The target is the protein component of ribonuclease P from a Bacteroidales bacterium: MRLFFGKSEKLTSEKEIDQLFLKGRSSFLYPIKSIYLINEEEATGSRVLITVSKKNLKNASDRNLVKRRLREAYRINSHQLKETLTEKNLNISLAFIYSSSKIISFDKIETLVIKHLSNLTAIIEKRE

The starting binder is a nanobody: EVQLVESGGGLVQAGGSLRLSCVASGITLNPLVNAWYRQPPGNERDWVATIGLASTKYADSVKGRFTVSRDNAKNTLYLQMNSLEPEDTATYYCWDFIDEIWGQGTLVTVSS

Here is the predicted structure of the unmutated complex.
Amino acid sequence: MRLFFGKSEKLTSEKEIDQLFLKGRSSFLYPIKSIYLINEEEATGSRVLITVSKKNLKNASDRNLVKRRLREAYRINSHQLKETLTEKNLNISLAFIYSSSKIISFDKIETLVIKHLSNLTAIIEKRE
Amino acid sequence: EVQLVESGGGLVQAGGSLRLSCVASGITLNPLVNAWYRQPPGNERDWVATIGLASTKYADSVKGRFTVSRDNAKNTLYLQMNSLEPEDTATYYCWDFIDEIWGQGTLVTVSS
Repeated sequence: MRLFFGKSEKLTSEKEIDQLFLKGRSSFLYPIKSIYLINEEEATGSRVLITVSKKNLKNASDRNLVKRRLREAYRINSHQLKETLTEKNLNISLAFIYSSSKIISFDKIETLVIKHLSNLTAIIEKRE
Repeated sequence: EVQLVESGGGLVQAGGSLRLSCVASGITLNPLVNAWYRQPPGNERDWVATIGLASTKYADSVKGRFTVSRDNAKNTLYLQMNSLEPEDTATYYCWDFIDEIWGQGTLVTVSS
């Protein structure tokens, strides 16, 4: 089976993005912030926005490198979260924000993404 | 360097209007989420309004009187303030949520 971070997983709806930033709950594991919002939508699943602070990384090529690393880390490590969302019949909006002037390695980004996703999965599992 | 600079504050009579501007320089204004806050004299900084990609939200105390808008071509965030009251007296700050940048503030004084 092909792992895929496609259009259906990208958070692109302007209204959903606005609701995520207005109502979402955040967690910070330096230098990655996550924000999540459990939606009242009909469809189960998750949509993800990945963004990088322009203040900290001024080079567009550097920001794109970090975005690619975050997308890859999410793509290969999101299966547990997705299974839990399906079991709970829930939809979420999720954002990752990178806030450092230094580009950290993929291994460090992956470790932090795994921690963010594990914490979020635990929160969702406890939801009644 | 990314900077946010507010302008348009001043002294105005109760019932009057002002339009505040917040100009982003050194980088394109982040179009995702921007906000206005205000700090009344001797008080904490309070949220006023937020503008996202497709929506706006206002504090109850300013609904119907204040309008937030954004002009991406000018890298500028606006706050139109109508029917001003003495309780609106504050230093007004703009905020960029993604880059976590505050402006330096512009003082608005509303006389009764």

At one end of the site, a target helix presents E14, I17, D18, F21 and L22, mainly to the binder's CDR1 and CDR2 loops. CDR3 reaches across strands bearing target K33, I35, T51 and I97 to a loop holding S53, K54 and K55. Residues are numbered sequentially along each chain, without an antibody numbering scheme.

All structures and changes in binding described here are computed predictions, not observations. Each design is compared with the parent sequence, meaning the best one so far.

What does D99->F + I101->D do to the starting binder? In CDR3, D99 hydrogen-bonds to target S53 and the backbone of K54 and K55, while I101 rests against K55. The modelled interaction gets weaker, and the binder cannot be placed reliably. Phenylalanine cannot make aspartate's side-chain hydrogen bonds, a plausible cause, though either substitution could be responsible.

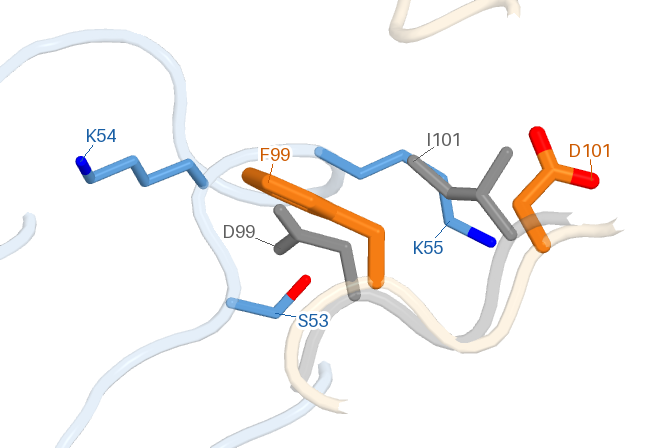
D99->F + I101->D overlaid on the parent's pose, with old side chains in gray, new ones in orange and target S53, K54 and K55 in blue. In every panel, a dashed line is a polar contact in that particular model; the text counts only contacts that most of the models share.

How does S55->Y + F97->I fare? Binder S55, in CDR2, hydrogen-bonds to target D18 through both backbone and side chain, and F97, in CDR3, lies against target F21 and I35. The modelled interaction gets much weaker, with no dependable pose. Tyrosine may crowd D18, or isoleucine may cover less hydrophobic surface than the ring did.

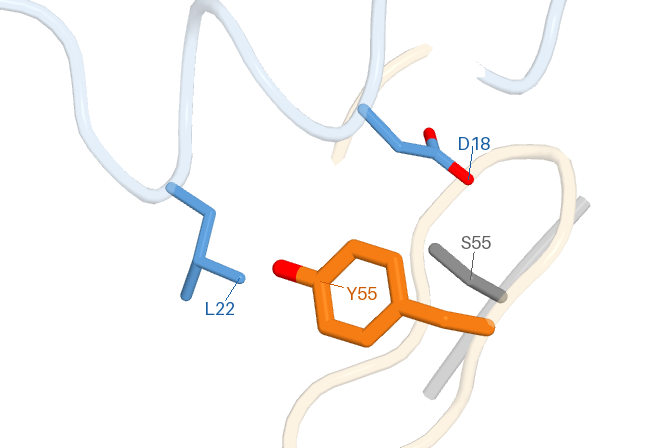
S55->Y beside target D18 and L22.

What happens with I98->R? This CDR3 isoleucine nestles among target F21, T51 and I97. The result is a much weaker modelled interaction and an uncertain placement. Arginine probably puts a long, charged side chain into a largely nonpolar patch, close to the target's own positive lysines.

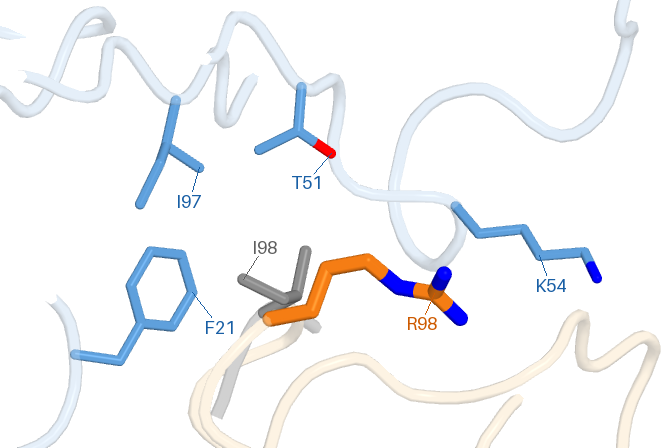
I98->R with target F21, T51, K54 and I97.

What about G52->L? This CDR2 glycine only grazes target D18. The modelled interaction gets much stronger, and the design becomes the parent sequence. L52 lies against target D18 and L22, while binder L32 gains contact with target L49 and binder S55 sits closer against D18. Leucine likely fills space along the helix that glycine leaves empty.

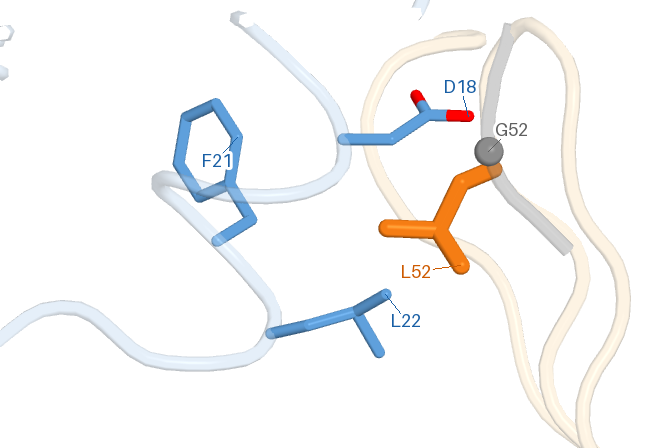
G52->L with target D18, F21 and L22.

What follows from I27->L? In CDR1, I27 touches target K54 and K55. The modelled interaction weakens. Leucine keeps K54 but trades K55 for K58. Binder F97 picks up target I35, yet the newly gained contacts of binder L32 and S55 disappear. Moving the side chain's branch point may be enough to shift how the binder sits.

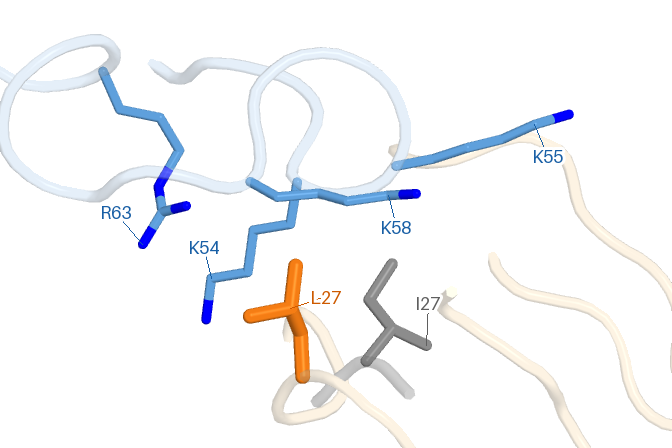
I27->L with target K54, K55, K58 and R63.

Where does N30->Q + I98->P lead? N30, in CDR1, brushes target T51, and I98 contacts target F21, T51 and I97. The modelled interaction becomes far weaker. Q30 finds no lasting partner, P98 retains only T51, and the same L32 and S55 contacts go. Proline probably leaves the nonpolar patch underfilled, although its effect is not separated from glutamine's.

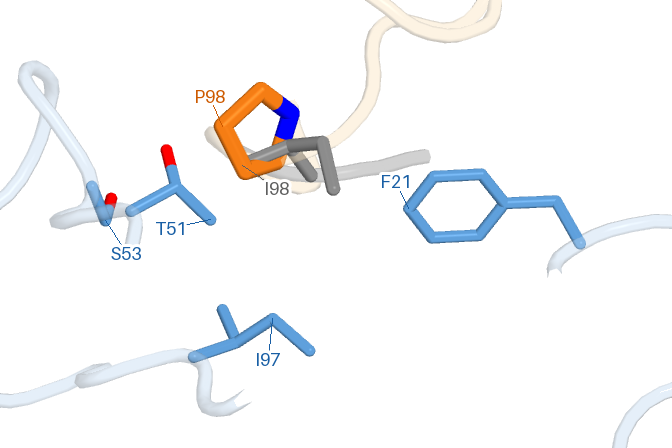
I98->P with target F21, T51, S53 and I97.

What is the effect of S55->Y + D99->P + E100->W? Binder S55 bonds to target D18, D99 bonds to the S53–K55 loop, and E100 now only skims target K33 and K55. A much weaker modelled interaction follows, without a trustworthy pose. Disrupting hydrogen bonds at both ends of the site could explain it, as could the bulk of tryptophan.

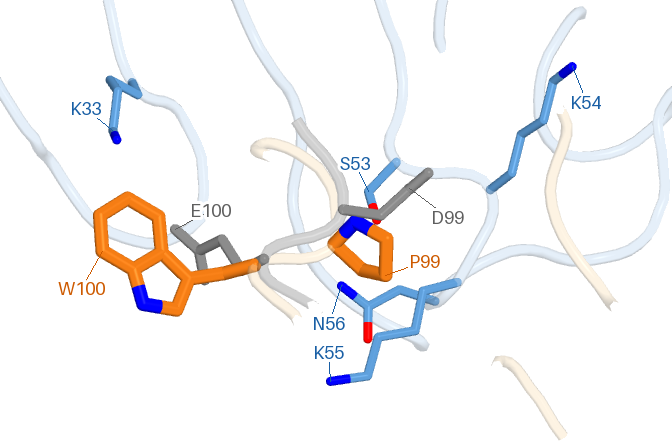
D99->P + E100->W overlaid on the parent's pose, with target K33 and S53 through N56.

How does V33->R + L52->G compare? V33, in CDR1, touches target F21, and L52 covers target D18 and L22. The modelled interaction gets weaker. R33 hydrogen-bonds to the backbone of F21 and binder F97 gains target I35, but G52 hardly reaches D18. Since leucine at 52 helped on its own, removing it is the likely cost, and arginine's contribution remains unclear.

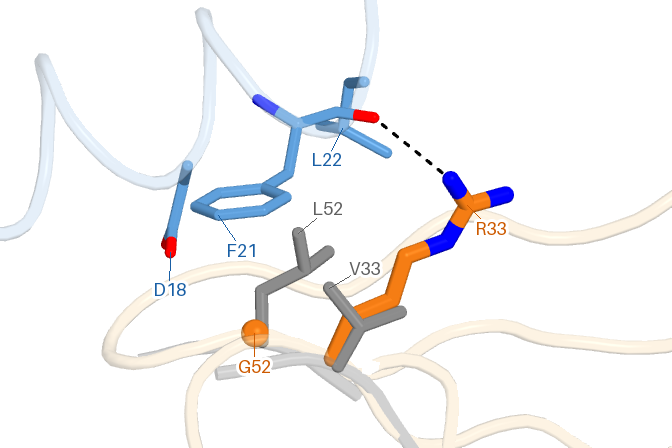
V33->R + L52->G with target D18, F21 and L22.

What comes of I27->L + D99->I? Both original binder residues meet target K54 and K55, and D99 also bonds to S53. The modelled interaction weakens greatly, leaving the pose unresolved. I27->L alone was a smaller setback, so the added loss probably reflects isoleucine's inability to accept hydrogen bonds from the target loop.

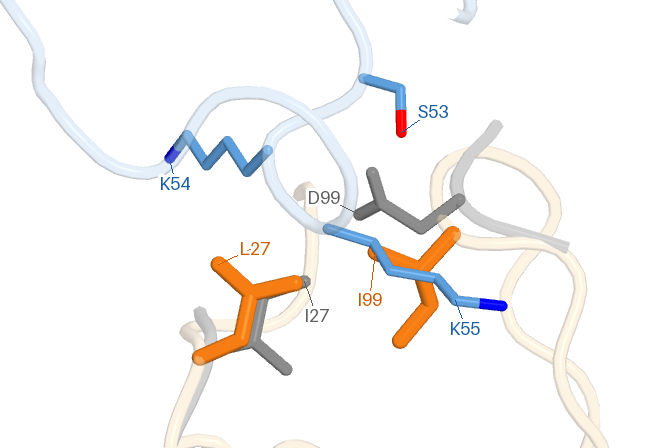
I27->L + D99->I overlaid on the parent's pose, with target S53, K54 and K55.

What does L53->I + F97->Y bring? L53, in CDR2, rests on target E14 and I17, with its backbone bonded to D18, while F97 touches target F21. The modelled interaction strengthens, and both substitutions enter the parent sequence. I53 keeps leucine's contacts. Y97 keeps F21, adds I35 and hydrogen-bonds to target K33, although binder L32 loses target L49 and binder S55 sits less snugly on D18. Tyrosine's hydroxyl is a plausible source of the gain, but neither substitution is tested alone.

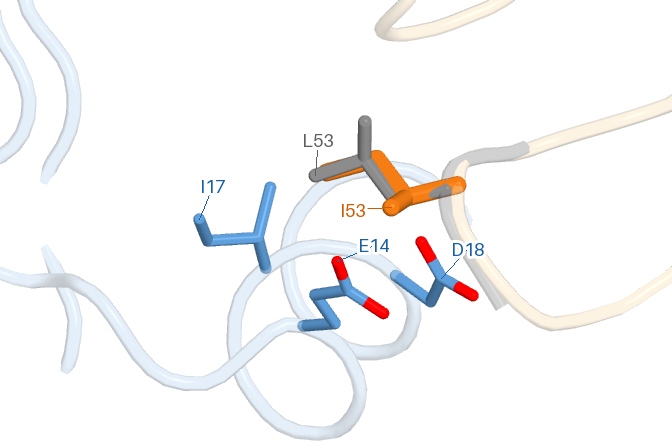
L53->I with target E14, I17 and D18.

How does the binder respond to L32->G + Y97->L + D99->W? Binder L32 and Y97 both touch target F21, Y97 also reaches I35 and K33, and D99 holds the S53–K55 loop. The modelled interaction is much weaker, and no convincing pose emerges. The combination probably strips cover from F21 while removing polar links, so no single substitution can be blamed.

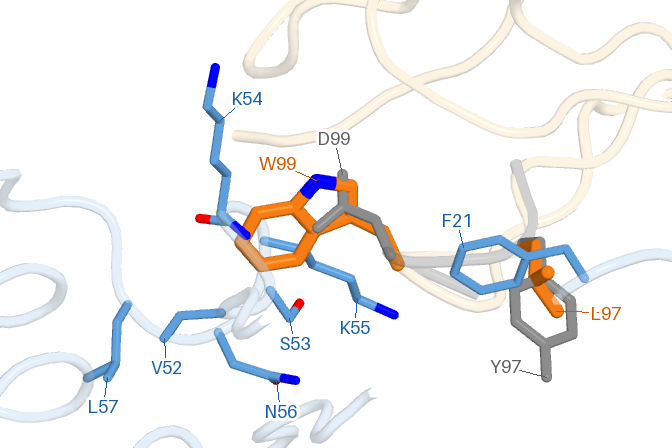
Y97->L + D99->W overlaid on the parent's pose, with target F21 and V52 through L57.

And I53->Y? Binder I53 contacts target E14 and I17 and makes a backbone hydrogen bond to D18. The modelled interaction gets far weaker. Tyrosine keeps all these contacts, so they do not explain the result. The large ring may simply fit the helix less well than leucine or isoleucine.

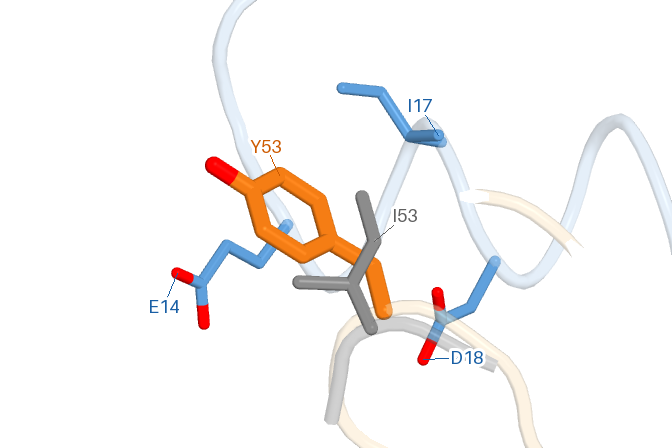
I53->Y with target E14, I17 and D18.

What happens under L52->A + I53->P + D99->M? Binder L52 and I53 line the target helix from E14 to L22, and D99 bonds to the S53–K55 loop. This gives a far weaker modelled interaction and no reliable placement. Alanine offers less surface, proline lacks the backbone NH that could bond to D18, and methionine has no carboxylate. Any of these may contribute.

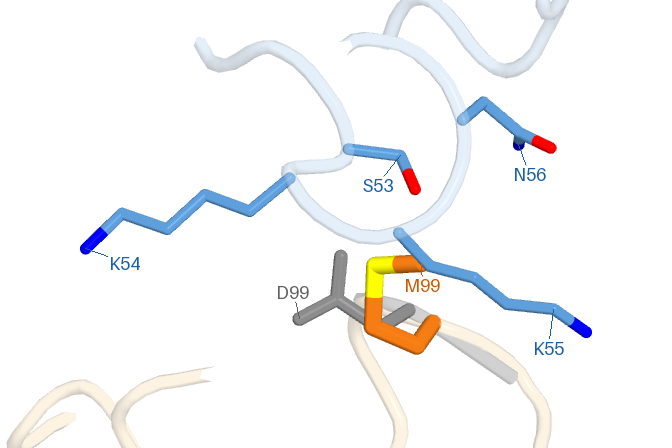
D99->M overlaid on the parent's pose, with target S53 through N56.

What does V33->A change? Binder V33 sits against target F21. The modelled interaction weakens sharply. Alanine makes no steady contact, and binder Y97 loses its hydrogen bond to target K33. Valine therefore seems both to cover F21 and to help position the tyrosine.

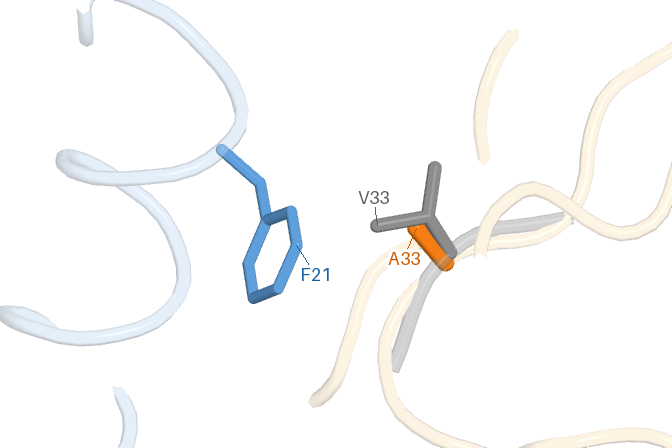
V33->A beside target F21.

How does I27->V + S55->A + D99->G turn out? Binder I27 touches target K54 and K55, S55 bonds to target D18, and D99 bonds to the S53–K55 loop. The modelled interaction gets much weaker. V27 loses K55, A55 retains only the backbone bond to D18, and G99 merely brushes S53. Each side chain is smaller, and the lost contacts probably add up.

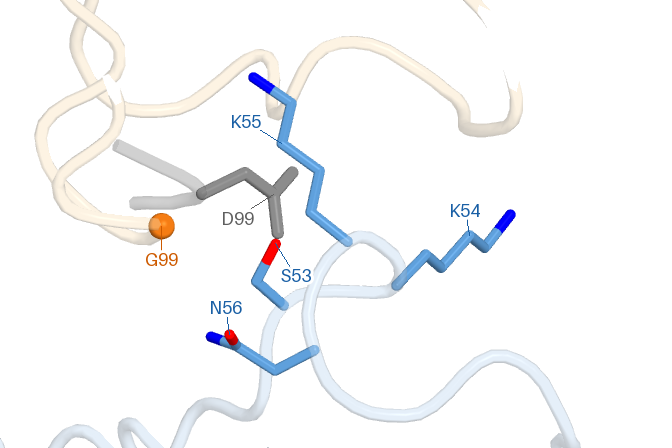
D99->G with target S53 through N56.

What results from V33->Y + K57->A + D99->E? Binder V33 touches target F21, K57 in CDR2 touches target L22, and D99 bonds to the S53–K55 loop. The modelled interaction gets stronger, and all three substitutions are kept. Y33 and A57 retain their predecessors' partners. E99 preserves aspartate's hydrogen bonds, lies against more of the loop and adds a backbone bond to target K55, as does binder E100. Binder L32 and S55 regain their close contacts with target L49 and D18. Glutamate's reach may help, as may a ring beside F21 or one less positive charge near a basic target, but their shares are unknown.

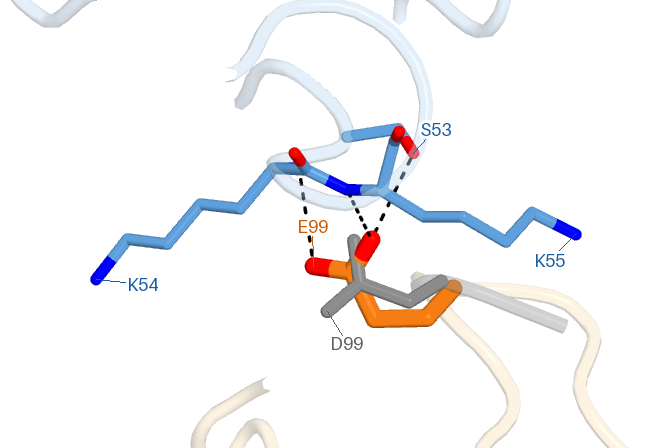
D99->E with target S53, K54 and K55.

That design is the best overall, carrying V33->Y + G52->L + L53->I + K57->A + F97->Y + D99->E. Its modelled interaction is much stronger than the starting binder's, and its interface is predicted with confidence.

Its sequence is: EVQLVESGGGLVQAGGSLRLSCVASGITLNPLYNAWYRQPPGNERDWVATILIASTAYADSVKGRFTVSRDNAKNTLYLQMNSLEPEDTATYYCWDYIEEIWGQGTLVTVSS

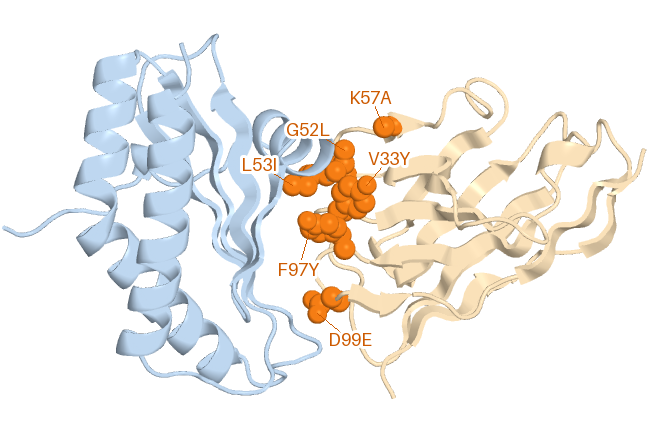
The whole final complex, with the target in pale blue, the binder in pale orange and the side chains that differ from the start as orange spheres.

For this target, the predictions favor hydrophobic cover around F21 and the helix, flanked by hydrogen bonds. Single substitutions give the clearest evidence: leucine at binder position 52 against target D18 and L22, isoleucine at 98 in the nonpolar patch, more bulk than alanine at 33, an aliphatic side chain over tyrosine at 53, and isoleucine over leucine at 27.

Combined substitutions suggest, less firmly, an aromatic ring at binder position 97, with tyrosine able to reach target K33, and serine at 55 for target D18. They also favor an acidic side chain at 99 for the target's S53–K55 loop, since every design without one has a weaker modelled interaction. The predictions argue against putting a positive charge at 98, shrinking the side chains around F21, or trading the hydrogen-bonding groups at 55 and 99 for bulk.